The target was a death-on-curing protein from Eubacteriales, or possibly one domain of that protein. Its binding site was largely helical, with a few loop residues, and mixed hydrophobic side chains with charged ones.

Target sequence: MKRISVEQVIKLHDKLVGATGGHTGVRDFKLLESALNNAYATFDGRDLYEALEAKCANICFCMVYNHPFIDGNKRIGLYVMLILLEYNEMKLDFSQDDLVDLGLGIANGTYKQDYIQKWIIDHKV

Starting binder, a nanobody of 122 residues: QVQLVESGGGSVQAGGSLRLSCAASGSILFILRMGWYRQAPGKQRELVAAIYISGSTNYADFVKGRFTISRDNAKNTVYLQMNSLKPEDTAVYYCKARALDLGPNPGEDDYWGQGTQVTVSS

Co-folded model of the target and the binder:
């Protein structure tokens, strides 16, 4: 699976938050590394999250849950997920309303990692 | 706001070559994929070639082998090298980009250029 580095995510976050007037900066670098690396964890030689959809959903969820940035954790979490799916050539078809709803449900705690994974599967082309 | 600007179109004789360029600018966070479409008079707009952020490419069946798409991610620019041109390739060529926007809410959308004319004479 093609991956995204911590450095790439920080650069994307700087652009995103800078454009919208939020505070740039990493609040907790270890929590950022954890959010991006947890998806690739193994147990007894086997991937804890085997499918591409499962890994991308875990990254999105952990970016929001770990709160590694000062601002914009929801937006960057969703965008990193979408970028990773594209890097790995998975095409989705969804409306802007679908994406906004996903973001709101993650932010208010209604949608957990299993919902995000199902959301990816349900919008797969 | 987002702008895609095509260049490199023009007139060439059959068998000739052209290189199209498209640069994306404006309120774009990240370009997921870029591509070229064409539309001849009286016909529907059709895919010519697309390139993904992964570097993977997709070519229409009838242009495969003659055209090569490439991108420069640092410049948000896509290129179409068009070789062995035929009169049937005469069309307006449009750049398309699928991108993540910089708005306060998450957004992913398609953007189109204004088009550049390619004319291939017999």
């Amino acid at each position: 699976m093609k991956r995204i580095s911590v450095e790439q995510v920080i650069k994307l976050h700087d652009k995103l938050v800078g454009a919208t007037g939020g505070h740039t900066g990493v609040r907790d670098f270890k929590l950022l590394e954890s959010a991006l690396n947890n998806a690739y964890a193994t147990f007894d030689g086997r991937d804890l999250y085997e499918a591409l959809e499962a890994k991308c959903a875990n990254i999105c969820f952990c970016m929001v849950y770990n709160h590694p940035f000062i601002d914009g954790n929801k937006r960057i979490g969703l965008y990193v997920m979408l970028i990773l799916l594209e890097y790995n050539e998975m095409k989705l078809d969804f409306s802007q309303d679908d994406l906004v709803d996903l973001g709101l449900g993650i932010a208010n705690g209604t949608y957990k990692q299993d919902y995000i994974q199902k959301w990816i599967i349900d919008h797969k082309v | 706001q987002v702008q895609l600007v095509e260049s490199g179109g023009g007139s060439v004789q059959a068998g000739g070559s052209l290189r199209l360029s498209c640069a994306a600018s404006g309120s774009i966070l990240f370009i997921l994929r870029m591509g070229w479409y064409r539309q001849a008079p009286g016909k529907q707009r059709e895919l010519v070639a697309a390139i993904y952020i992964s570097g993977s490419t997709n070519y229409a069946d009838f242009v495969k082998g003659r055209f090569t798409i490439s991108r420069d991610n640092a410049k948000n620019t896509v290129y179409l090298q068009m070789n062995s041109l035929k009169p049937e390739d005469t069309a307006v060529y449009y750049c398309k980009a699928r991108a993540l926007d910089l708005g306060p809410n998450p957004g992913e959308d398609d953007y189109w250029g204004q088009g550049t004319q390619v004319t291939v004479s017999s």

All structures and effects on binding described here came from computational prediction, and none from experiment. Residues are numbered sequentially along each chain, without an antibody numbering scheme. A script chose the mutations, and each trial was made on and compared with the best design so far, called the parent.

## Trial 1: positions 29 and 100

The binder received tyrosine in place of Leu29 in CDR1 and phenylalanine in place of Leu100 in CDR3. Leu29 had packed against the target's Leu12, Lys15, Leu16 and Tyr79, and Leu100 against its Tyr79, Leu82 and Ile83. The variant showed a large loss in predicted affinity. It could not be placed reliably on the target, perhaps because one or both rings were too bulky.

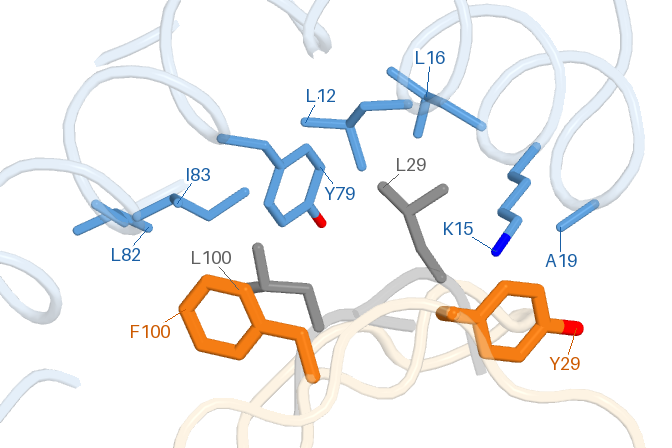
Tyrosine in place of Leu29 and phenylalanine in place of Leu100, near target Leu12, Leu16, Tyr79 and Ile83, with old side chains gray, new ones orange and target residues blue. Dashes in these pictures mark polar contacts in a single prediction; the description keeps to bonds found in a majority of the models.

## Trial 2: position 100

Tryptophan in place of Leu100 was tried alone, again where the binder met the target's Tyr79, Leu82 and Ile83. Binding was expected to decrease sharply relative to the parent. No dependable pose emerged, suggesting that this hydrophobic patch had room for leucine but not for a rigid indole.

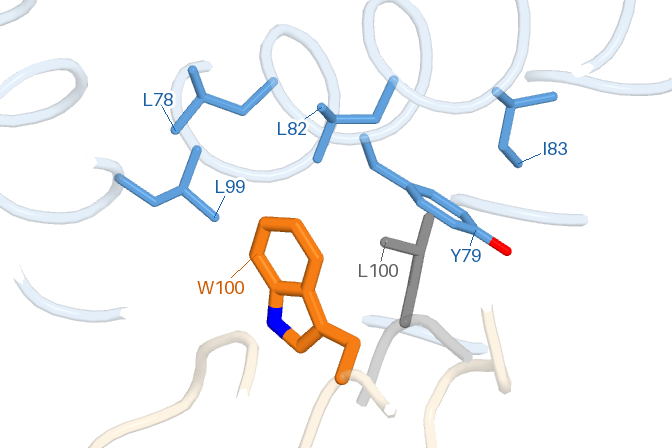
Tryptophan in place of Leu100, with target Tyr79, Leu82 and Ile83.

## Trial 3: position 52

CDR2 received serine in place of Tyr52, which had lain against the target's Lys91 and hydrogen bonded to it. According to the prediction, the mutation made the binder better at holding the target, and this variant became the parent. Ser52 only grazed the target's Glu86 and Glu89, so new contacts did not explain the gain. A smaller residue may have let the loop settle more easily.

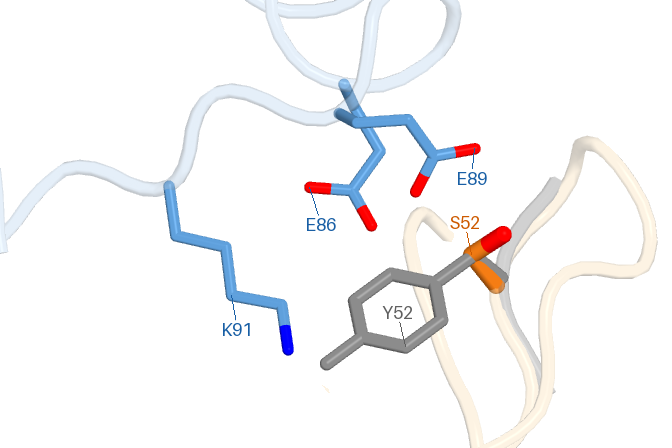
Serine in place of Tyr52, with target Glu86, Glu89 and Lys91.

## Trial 4: positions 30 and 109

This trial combined methionine in place of Phe30, which rested on the target's Ile83 and Tyr87, with tyrosine in place of Asp109, which only brushed its Gln96. The pair greatly weakened predicted binding. Met30 kept Ile83 but not Tyr87, and Tyr109 packed against Gln96. CDR3 also lost hydrogen bonds to the target's Tyr79 and Arg75, along with packing on Leu78. Either mutation could have been responsible.

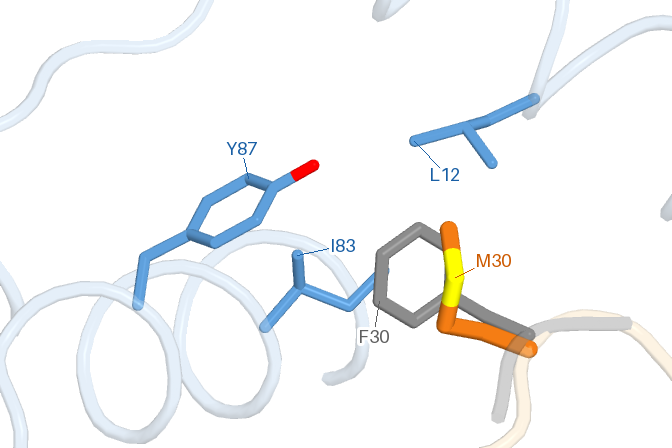
Methionine in place of Phe30, with target Leu12, Ile83 and Tyr87.

## Trial 5: positions 29 and 98

The binder took phenylalanine in place of Leu29, its contact with the target's Leu12, Lys15, Leu16 and Tyr79, and phenylalanine in place of Arg98, which scarcely reached the target's Phe94. Modelled against the target, the variant lost affinity. It adopted a different pose, with Phe29 on the target's Leu78, Tyr79, Leu82 and Leu99 and its backbone bonded to Gln96, while Phe98 made no lasting contact. The ring at 29 may have fitted the original site poorly, though it was not tested alone.

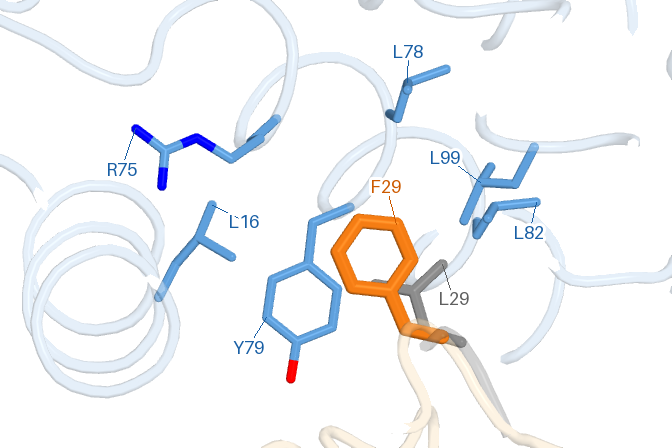
Phenylalanine in place of Leu29, with the old binder laid onto the new pose near target Leu78, Tyr79, Leu82 and Leu99.

## Trial 6: position 109

Tyrosine in place of Asp109, at the edge of the interface by the target's Gln96, was now tried alone. Relative to the parent, it greatly weakened the predicted association. The tyrosine hardly touched Gln96, while the binder's Leu29 lost the target's Leu16 and its Gly103 lost a backbone hydrogen bond to Arg75. Asp109 may therefore have supported the shape of CDR3. Since this mutation was damaging by itself, the effect of Met30 in trial 4 remained unknown.

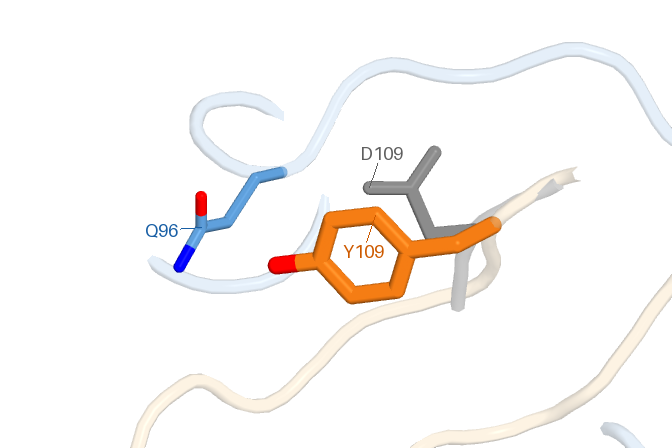
Tyrosine in place of Asp109, with target Gln96.

## Trial 7: position 106

CDR3 received asparagine in place of Pro106, which sat against the target's Leu78, Tyr79 and Leu99. Predicted affinity fell steeply. Asn106 contacted and hydrogen bonded to the target's Arg75 instead, and the binder's Ile28, Leu100 and Asp101 lost contacts as well. Proline probably both filled a nonpolar patch and stiffened the loop, which a flexible polar residue could not do.

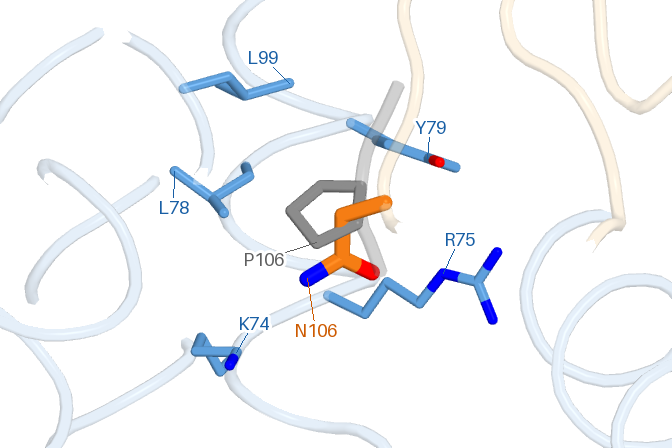
Asparagine in place of Pro106, with target Arg75, Leu78, Tyr79 and Leu99.

## Trial 8: position 102

The next mutation was asparagine in place of Leu102, a CDR3 residue lying on the target's Lys15, Leu16 and Ala19. Binding was expected to decrease relative to the parent. Asn102 retained only Ala19, and although the binder's Leu29 gained a backbone hydrogen bond to Lys15, its Asp101 lost a bond to Tyr79. An amide was probably a poor substitute for leucine on this largely nonpolar surface.

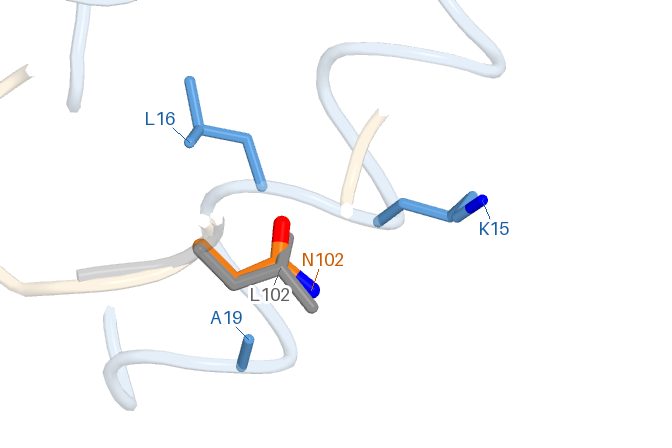
Asparagine in place of Leu102, with target Lys15, Leu16 and Ala19.

## Trial 9: positions 29 and 52

Proline in place of Leu29 was paired with glycine in place of Ser52. The leucine had packed on the target's Leu12, Lys15, Leu16 and Tyr79, whereas the serine only skimmed Glu86 and Glu89. According to the prediction, the binder became much worse at holding the target. Pro29 merely grazed Lys15, and Gly52 grazed Glu86. The binder's Phe30 traded Tyr87 for Leu12, and its Ser54 and Asp101 lost hydrogen bonds. The vacated leucine site was a plausible cause, but a looser CDR2 could have contributed.

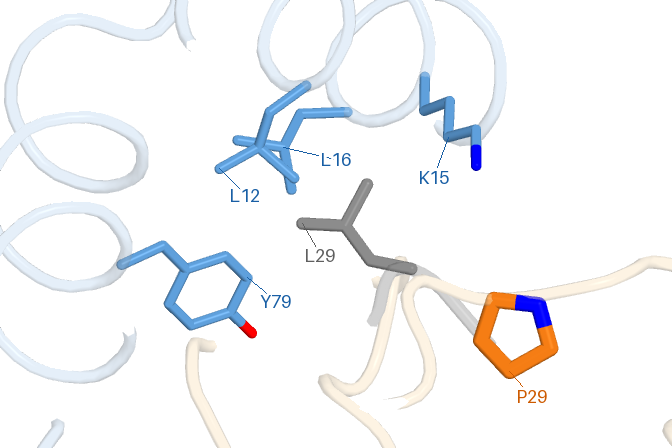
Proline in place of Leu29, with target Leu12, Lys15, Leu16 and Tyr79.

## Trial 10: positions 104 and 108

CDR3 took lysine in place of Pro104, which lightly touched the target's Thr20 and Arg75, and tryptophan in place of Glu108, which packed on Phe94 and bonded through its backbone to Gln96. Together they weakened predicted binding. Lys104 packed on Thr20, and Trp108 added the target's Ser95 to the existing contacts. However, the binder's Leu100 lost Leu82 and its Asp101 lost a hydrogen bond to Tyr79, so extra contact at the margins may have disturbed the centre.

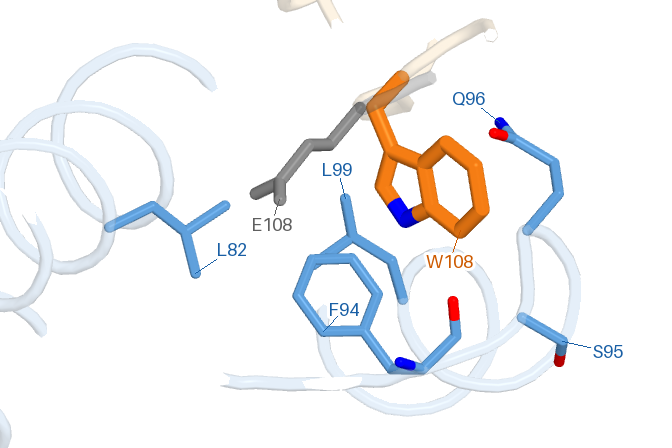
Tryptophan in place of Glu108, with target Phe94, Ser95 and Gln96.

## Trial 11: position 100

Phenylalanine in place of Leu100 was tried alone, opposite the target's Tyr79, Leu82 and Ile83. The computed result was a large loss in affinity, again without a reliable pose. This mutation could thus have accounted for trial 1 by itself. With tryptophan also disfavored, the position appeared intolerant of aromatic bulk.

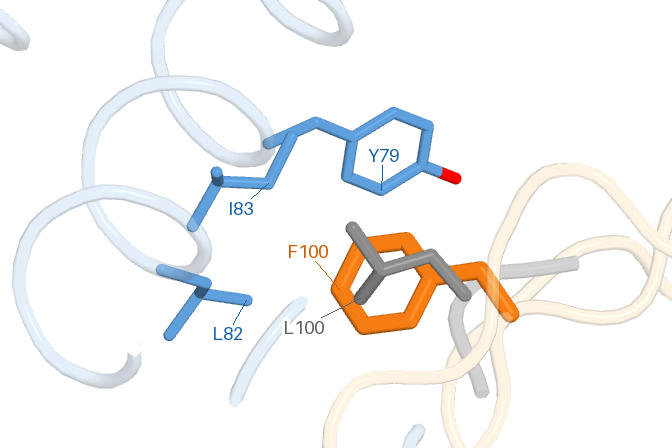
Phenylalanine in place of Leu100, with target Tyr79, Leu82 and Ile83.

## Trial 12: positions 29 and 54

Tyrosine in place of Leu29 returned, now with leucine in place of Ser54. The old residues had, respectively, packed around the target's Leu12 and Leu16 and hydrogen bonded to its Glu89. Relative to the parent, the predicted association was far weaker. The pose shifted, leaving Tyr29 with only a backbone hydrogen bond to the target's Lys15 and setting Leu54 against Ile4, Gln8, Ile83 and Tyr87. New contacts, including a salt bridge from the binder's Arg98 to Glu86, apparently did not repay the loss of the original fit.

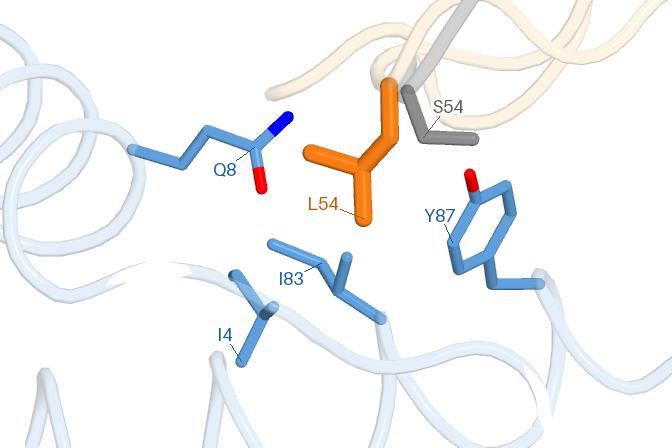
Leucine in place of Ser54, with the old binder laid onto the new pose near target Ile4, Gln8, Ile83 and Tyr87.

## Trial 13: positions 56 and 108

The binder received glycine in place of Ser56, which scarcely touched the target's Glu89, and alanine in place of Glu108, which contacted Phe94 and Gln96. Predicted affinity rose, and the variant became the parent, carrying Ser52 with it. Ala108 preserved both contacts, suggesting that the carboxylate was dispensable. Gly56 formed a backbone hydrogen bond to Glu89, the binder's Ser52 also bonded to Glu89, and its Ser54 packed on Lys2 and Tyr87. CDR2 seemed to sit closer, although neither mutation could be credited separately.

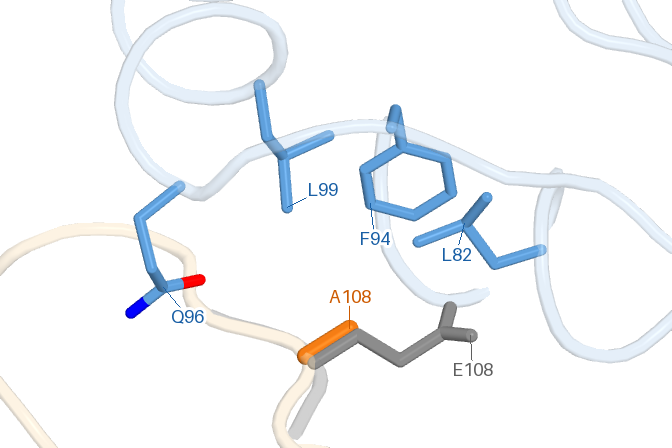
Alanine in place of Glu108, with target Phe94 and Gln96.

## Trial 14: positions 29 and 107

Isoleucine in place of Leu29 was combined with leucine in place of Gly107. Leu29 still packed on the target's Leu12, Lys15, Leu16 and Tyr79, and the glycine backbone bonded to Tyr79. Binding was expected to fall far below that of the parent. Leu107 kept the hydrogen bond and reached the target's Gln96, but Ile29 lost Lys15, as did the binder's Ile28 and Leu102, and its Leu100 lost Leu82. Altered branching at 29 or an added side chain at 107 may have displaced the loops.

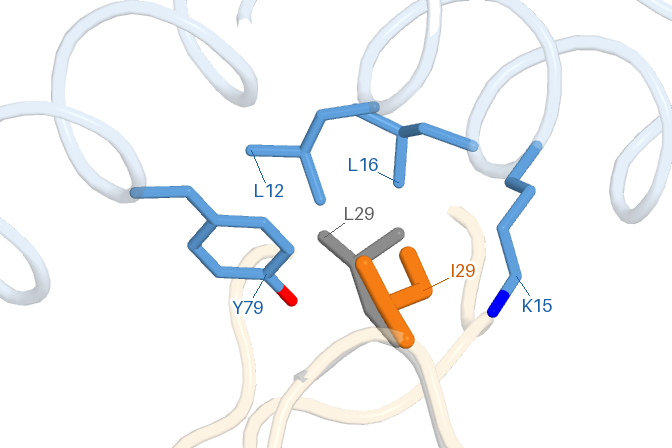
Isoleucine in place of Leu29, with target Leu12, Lys15, Leu16 and Tyr79.

## Trial 15: positions 101 and 105

CDR3 received asparagine in place of Asp101, whose backbone bonded to the target's Tyr79, and arginine in place of Asn105, which only brushed the target's Arg75, Tyr79 and Val100. According to the prediction, the binder held the target better, and both mutations were kept. Asn101 added a side-chain hydrogen bond to Tyr79. Arg105 packed on the target's Gln96 and Val100, hydrogen bonded to Gln96 and formed a salt bridge with Asp97. These gains probably outweighed the loss of contact between the binder's Leu100 and Leu82, but the contribution of each mutation was not isolated.

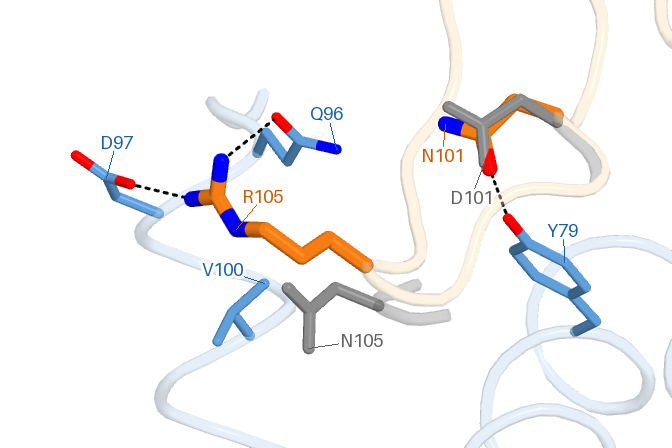
Arginine in place of Asn105 and asparagine in place of Asp101, with target Tyr79, Gln96, Asp97 and Val100.

## The resulting design

The best design was that of trial 15, which carried Ser52, Gly56, Asn101, Arg105 and Ala108. It was predicted to bind far better than the starting nanobody, with a confidently modelled interface.

Final sequence: QVQLVESGGGSVQAGGSLRLSCAASGSILFILRMGWYRQAPGKQRELVAAISISGGTNYADFVKGRFTISRDNAKNTVYLQMNSLKPEDTAVYYCKARALNLGPRPGADDYWGQGTQVTVSS

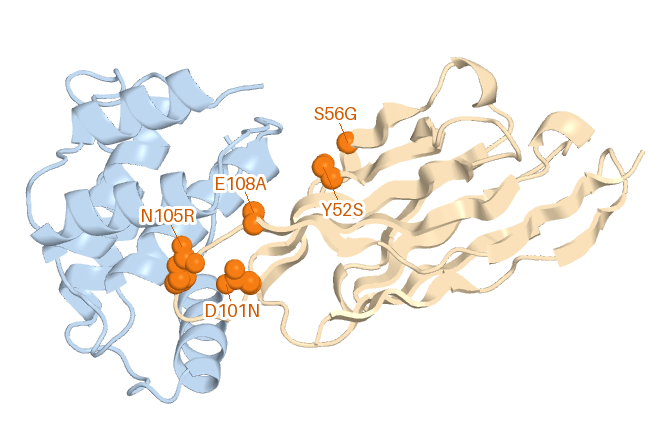
The final complex, with the target pale blue, the binder pale orange and the side chains that differ from the start as orange spheres.

The predictions favored close-fitting aliphatic residues on the target's hydrophobic centre: binder Leu100 on Tyr79 and Ile83, Leu102 on Lys15, Leu16 and Ala19, and Pro106 on Leu78, Tyr79 and Leu99. Every variant lacking the binder's Leu29 also fared worse, although each carried a second mutation. The target's Tyr79 was central, taking hydrogen bonds from binder positions 101 and 107, while the binder's Phe30, Leu32 and Ile53 covered Ile83, Glu86 and Tyr87, and Arg33 formed a salt bridge with Glu86.

At the rim, the predictions favored small CDR2 residues able to hydrogen bond to the target's Glu89. As parts of paired mutations, they also favored alanine at binder position 108 beside Phe94, asparagine at 101, and arginine at 105 facing Gln96 and Asp97. They argued against aromatic rings at binder positions 100 and 109, asparagine at 102 or 106, and added contacts that came at the expense of the central fit.